The target is the Water stress and hypersensitive response domain-containing protein from Deinococcus.

Target sequence: MSLLPFRCLSLTTLLGLSTLSACTPAALVGQSVQVPTFQTQSIALTGIGLPSSDQSGWADLHLQLQVDNPNPFTVRLHSFDTDLYLTGQPVAAIHLPNLNLPAGGQTLQTANVRLPLNLAAAGEVLKVARGQAVTYRIDGTFSADLGPLGQPHFGPLTLAQGQWKQPAILPF

Starting minibinder sequence: MSEGGGRSLEELIEIYKFLLKLYPEIAEEYAELMAEAESEEERRRYRRRFRRVRRQFRERFRDHRRKIRRLAEEQ

The two are predicted to dock like this:
Amino acid sequence: MSLLPFRCLSLTTLLGLSTLSACTPAALVGQSVQVPTFQTQSIALTGIGLPSSDQSGWADLHLQLQVDNPNPFTVRLHSFDTDLYLTGQPVAAIHLPNLNLPAGGQTLQTANVRLPLNLAAAGEVLKVARGQAVTYRIDGTFSADLGPLGQPHFGPLTLAQGQWKQPAILPF
Amino acid sequence: MSEGGGRSLEELIEIYKFLLKLYPEIAEEYAELMAEAESEEERRRYRRRFRRVRRQFRERFRDHRRKIRRLAEEQ
């Protein structure tokens, strides 16, 4: 019950503004501001190396997120950090570049990341490498520079999720 | 390149167990690829790739066993 004022009541940001994906900062600004939305355009495993006694394993990831700014003004995203989960297992923390979102526009955010392949995550990453489907979830936090409307901070919230299946990149 | 010198005995054992579990899964996948190959050229290609993978695992197994044995004797 004590958490309702922070999270559940953000769903009541209600009054002309939908903020389904986050605790609403719109109440902090005092105006109707819509939170940018995210969609996965592509997620691809492009390389993988097994661990050895001397070296950590690694996985190369290419991620493209489409970010939509429904507001009639420019929004600048910064302090943009994400966590990637496969089948509920944390596999990566990814810091994303700052992103300018034109008024009412769409922007493609691209990341190419080499991840250390820890043993807890390796099974799920290897399923993707073999062409098997896994469920993914990308959670994130970011700050938005809204100009005269302030700089609210968002998250943690789920930015995108879905099924990840790609052609196998075996053999190793 | 090492991340900070030697791994602990526990880390080496966990990596070794991971590789032991993984190898037969990969070997089975290659056996299926070779059995389902549509040409002799394709089958030879999978066979060559599997031999390389097998060699890489063999080297990792040997290296892990050696280091685990050494550290276990030191403890």

Every structure described here, and every gain, loss or lack of effect, is a computed estimate rather than a measurement.

The first mutant, M1->Q, is predicted to be neutral, so the starting design remains the incumbent, the best design so far. M1 sits in the binder's N-terminal loop and only grazes target D54, and glutamine finds no lasting partner there.

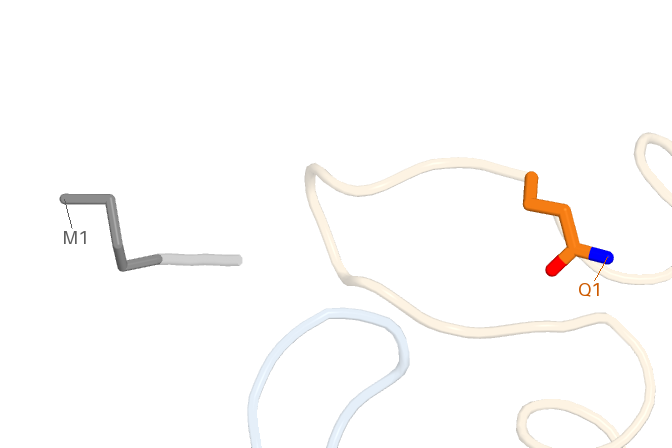
M1->Q, with the old binder overlaid on the new pose, the old side chain gray and the new one orange; target residues, blue in close-ups, are too distant to appear here. Each close-up shows one of several predicted models, with close polar atoms joined by dashes; only those that persist from model to model count as bonds in the text.

Y30->F, in helix 1, also leaves predicted affinity about the same and is not kept. The tyrosine brushes target L170, P171 and F172. Phenylalanine, which lacks the hydroxyl, makes no consistent contact, suggesting that these glancing touches contribute little.

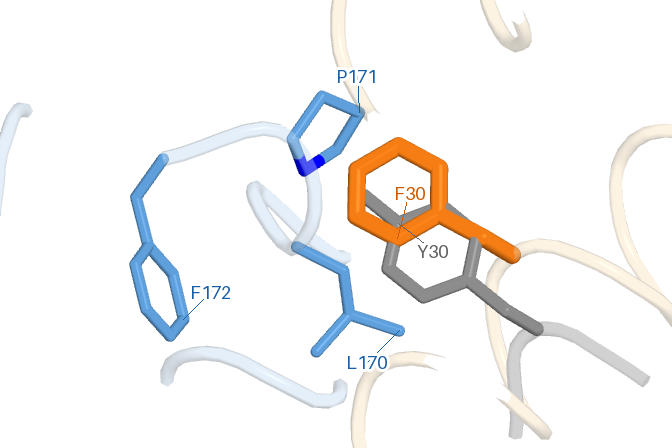
Y30->F beside target L170, P171 and F172.

With E29->D, predicted affinity increases, and this mutant becomes the incumbent. The glutamate in helix 1 rests against target R130, whereas aspartate forms a salt bridge with it. Both are negatively charged, so the gain probably comes from geometry, with the shorter side chain placing its carboxylate better against the arginine.

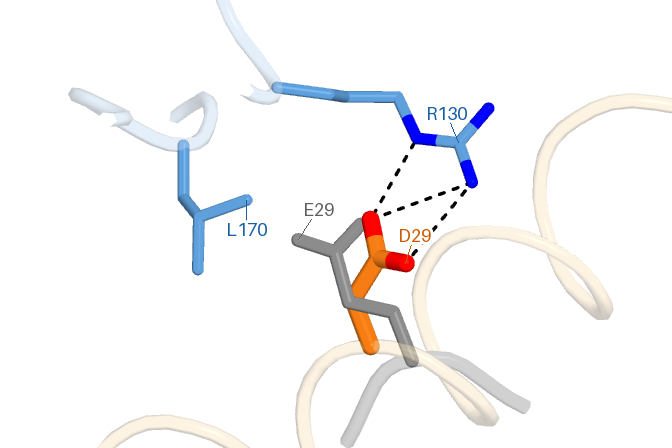
E29->D with target R130 and L170.

F18->I/I26->Y scores far below the incumbent and is discarded. Both positions lie in helix 1, where F18 covers target P51, L119, A122 and L126 and I26 has no regular partner. The mutant yields no reliable bound arrangement. A smaller, branched isoleucine may cover that hydrophobic patch poorly, but its effect cannot be separated from that of the bulky new tyrosine.

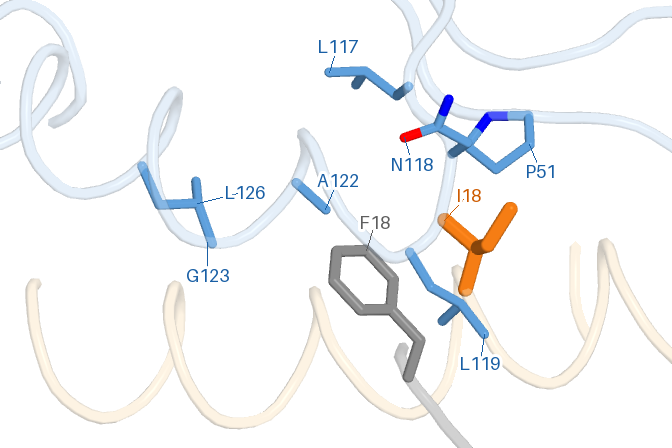
F18->I among target P51, L119, A122, L126 and their neighbors.

R60->F, in helix 2, is predicted to be strongly deleterious and is dropped. The arginine hydrogen-bonds to the backbone of target P51, which a phenyl ring cannot do. Losing that bond is a plausible cause, although the mutant's placement on the target is too uncertain to show any new contacts.

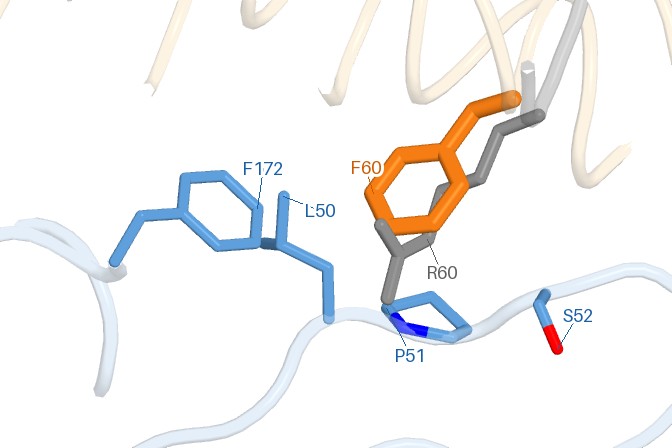
R60->F with target L50, P51, S52 and F172.

Y30->R/K67->P scores about level with the incumbent, which stays. Arginine gives up the contact that Y30 makes with target L170 in the incumbent. In helix 2, K67 hydrogen-bonds to target S53 and forms a salt bridge with target D54, while proline only skims S53. Elsewhere, binder L19, R60 and D63 gain contacts along the target's P51 to S53 loop, and binder F18 leaves P51. Either the lost interactions matter little or the new ones compensate.

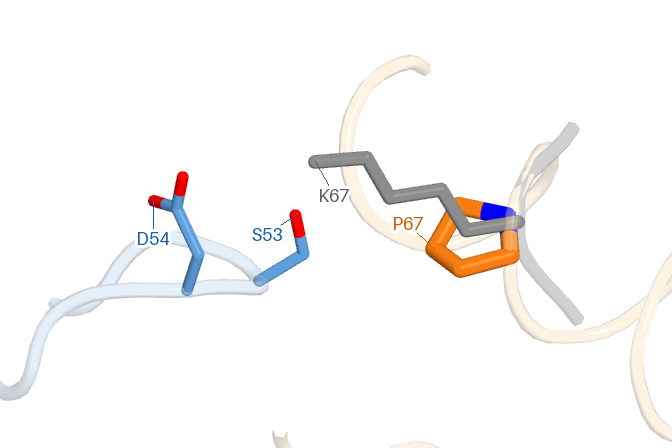
K67->P next to target S53 and D54.

The predicted effect of V53->R is negative, so valine stays. From helix 2 of the binder, it lies against target F172. A long, charged side chain probably suits this nonpolar spot less well, though there is no dependable model of the bound mutant to confirm it.

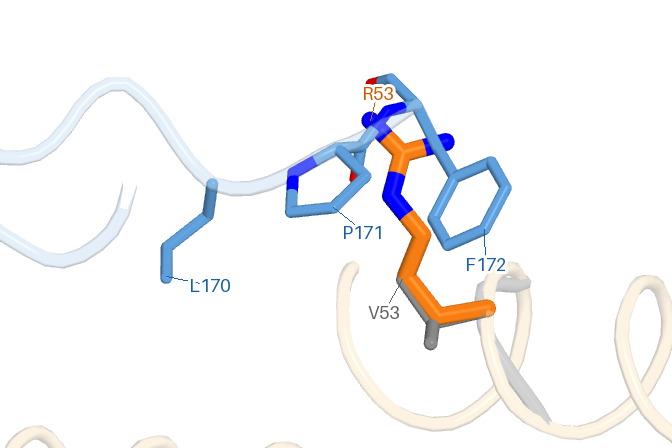
V53->R, with the mutant overlaid on the earlier design's pose, near target L170, P171 and F172.

D29->Y/F57->S is computed to be highly unfavorable and is rejected. Tyrosine removes the charge that pairs with target R130, and serine removes the helix 2 ring that leans on target L50. No convincing complex emerges, and either loss, or both, could be responsible.

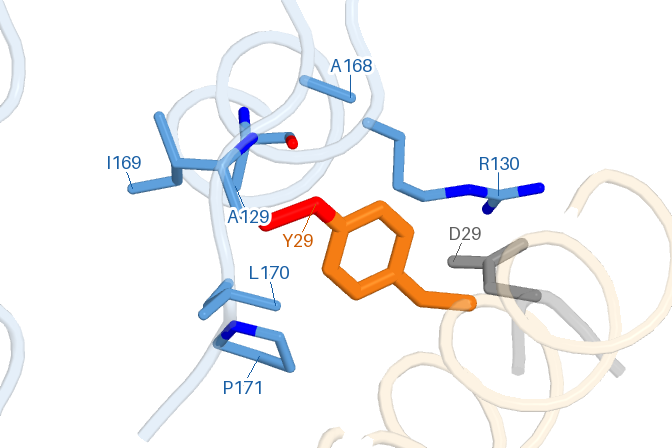
D29->Y with target A129, R130 and A168 through P171.

H64->F raises predicted affinity sharply and joins D29 in a new incumbent. The histidine in helix 2 lies against target S52 and S53; phenylalanine keeps both and also reaches P51. Aromatic rings pack well against proline, which may explain the gain. Binder L19, R60 and D63 also add contacts with this loop, while binder F18 leaves P51 and K67 loses its polar bonds. Similar shifts accompany the neutral Y30->R/K67->P, which points toward the new ring itself as the main benefit.

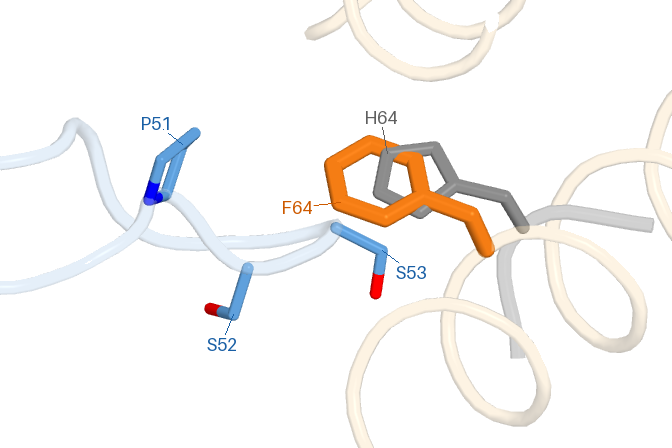
H64->F against target P51, S52 and S53.

For R60->V/F64->L, predicted affinity decreases steeply, and the incumbent stands. There, R60 hydrogen-bonds to the backbone of target L50 and P51 and lies along L50 and S52, whereas valine hardly reaches the loop. Leucine at binder position 64 retains only target S53. Binder Q56 and D63 also lose hydrogen bonds to the target backbone. Both substitutions appear to loosen the hold on the same loop, and their shares are unknown.

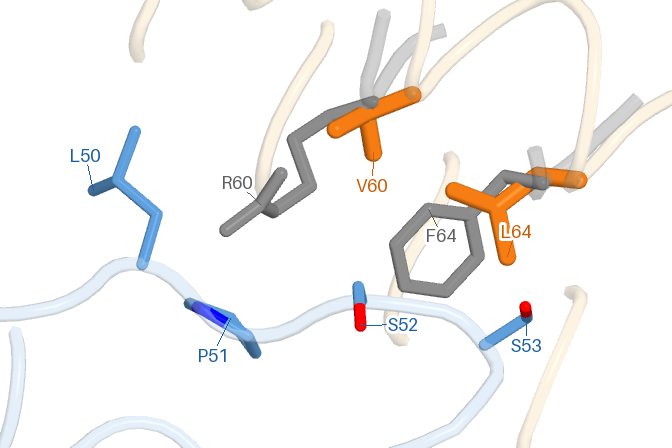
R60->V/F64->L with target L50 through S53.

R60->E scores below the incumbent and is not carried forward. Glutamate still touches target S52 but loses the backbone hydrogen bonds to L50 and P51, and binder K67's recovered polar bonds do not appear to make up for it. Phenylalanine, valine and glutamate all lack a side-chain donor for backbone carbonyls, so that ability is probably what makes arginine valuable here.

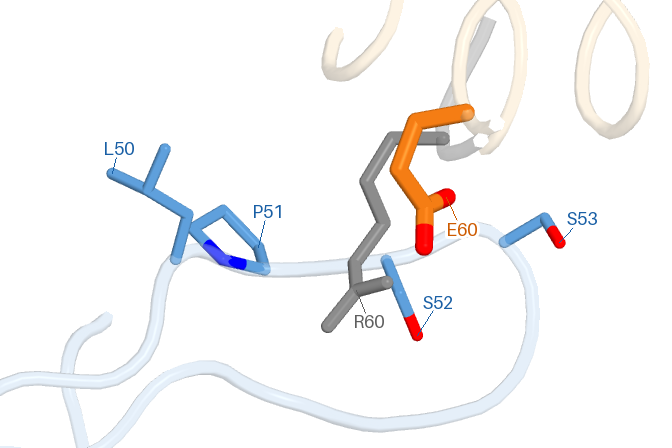
R60->E with target L50 through S53.

F57->Y is computed to be unfavorable, so phenylalanine is retained. In the incumbent its ring packs against target L50 and F172, while tyrosine makes only marginal contact with either. Neighboring binder Q56 loses its hold on target F172 as well. The added hydroxyl may be too polar or too bulky for this hydrophobic site.

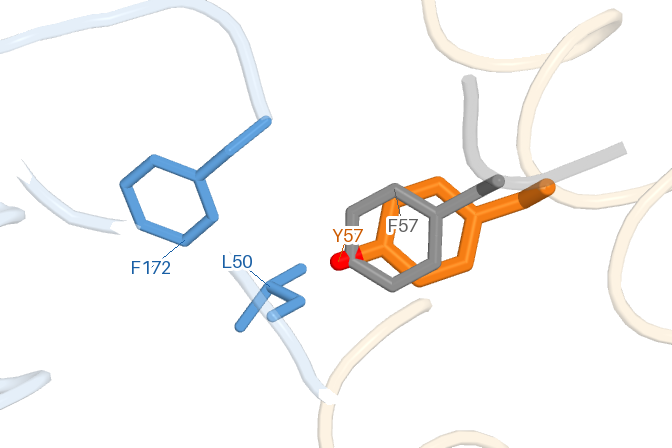
F57->Y beside target L50 and F172.

L12->V/R49->E has a positive predicted effect, and both substitutions enter the incumbent. In helix 1, L12 rests on target S53, which valine scarcely reaches. In helix 2, R49 hydrogen-bonds to the backbone of target L170 and touches P171, whereas glutamate only brushes L170. Binder K67 regains its salt bridge with target D54, but both substituted positions lose contact. The contacts therefore do not readily explain the gain, and neither substitution can be credited alone.

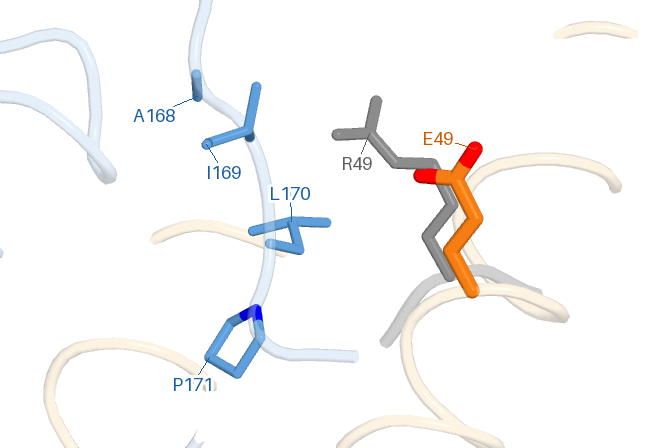
R49->E near target A168 through P171.

R7->L/F18->I is predicted to be deleterious and is set aside. From the binder's N-terminal loop, R7 hydrogen-bonds to the backbone of target S52, S53 and Q55; leucine cannot, and merely grazes S53. Isoleucine trades the contacts of F18 with target L119, A122 and L126 for a faint touch on L119. Both mutants containing F18->I fare poorly, which suggests that the ring matters, though neither isolates it.

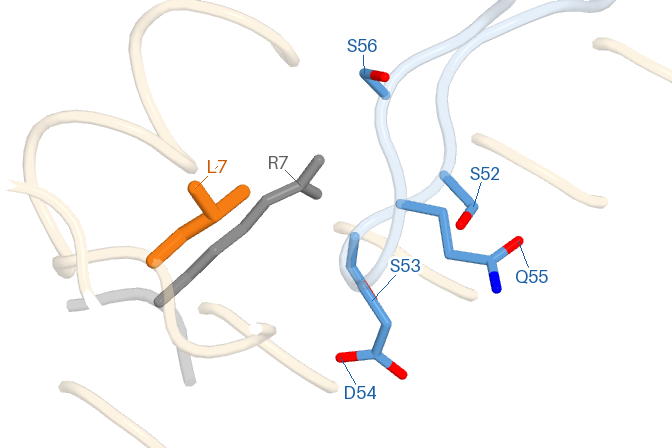
R7->L alongside target S52 through S56.

I15->N/K17->R scores far below the incumbent and is not adopted. In helix 1, I15 spans target P51 and L119, while the polar asparagine keeps only P51. Binder R7 also loses its backbone hydrogen bonds to the target. Neither lysine nor arginine at binder position 17 engages the target steadily, so I15->N is the likelier cause, although it is not tested alone.

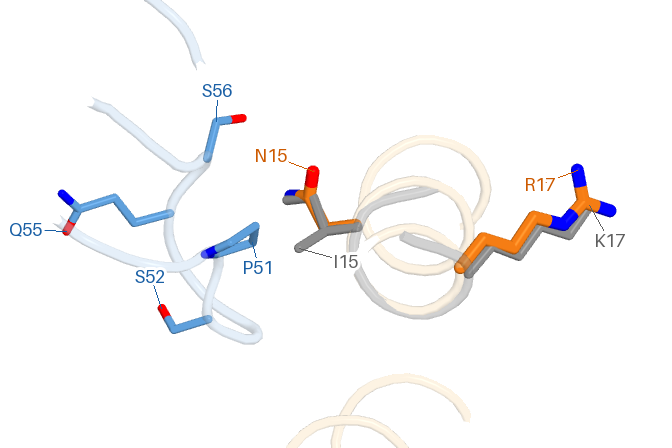
I15->N/K17->R, with the old binder overlaid on the new pose, near target P51, S52, Q55 and S56.

The best design overall is L12->V/E29->D/R49->E/H64->F. Its predicted affinity is far above that of the starting design, and its interface is modelled with confidence.

Final sequence: MSEGGGRSLEEVIEIYKFLLKLYPEIAEDYAELMAEAESEEERRRYRREFRRVRRQFRERFRDFRRKIRRLAEEQ

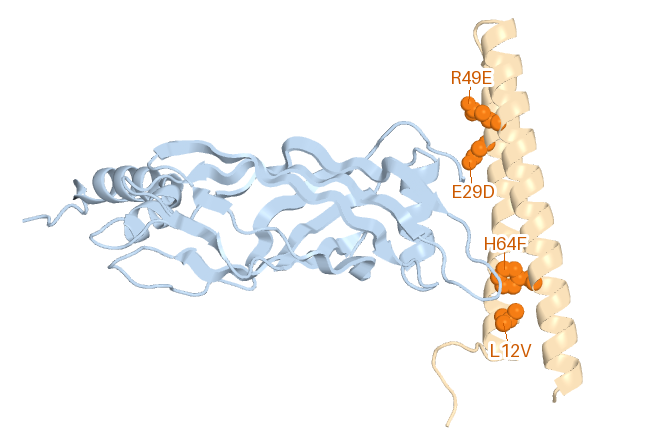
The final complex, with the target pale blue, the binder pale orange and the side chains that differ from the start shown as orange spheres.

Against this target, the predictions favor a binder that holds the loop from L50 to Q55 with both nonpolar packing and hydrogen bonds to its backbone. On the binder, that means phenylalanine at 64, the clearest gain, and arginine donors at 60 and probably 7, supported by D63. They also favor hydrophobic side chains at binder positions 15, 18, 19 and 22, probably aromatic at 18, facing target P51, L119, A122 and L126, along with phenylalanine at 57 against target L50. Target R130 is matched by acidic residues at binder positions 25 and 29, with aspartate preferred to glutamate at 29.

The predictions disfavor removing the donor at binder position 60, adding a hydroxyl at 57 or placing arginine at 53. On the less certain evidence of paired substitutions, they also disfavor leucine at 7 and smaller or more polar side chains at 15 and 18. Binder positions 1, 30 and 67 appear more tolerant of change.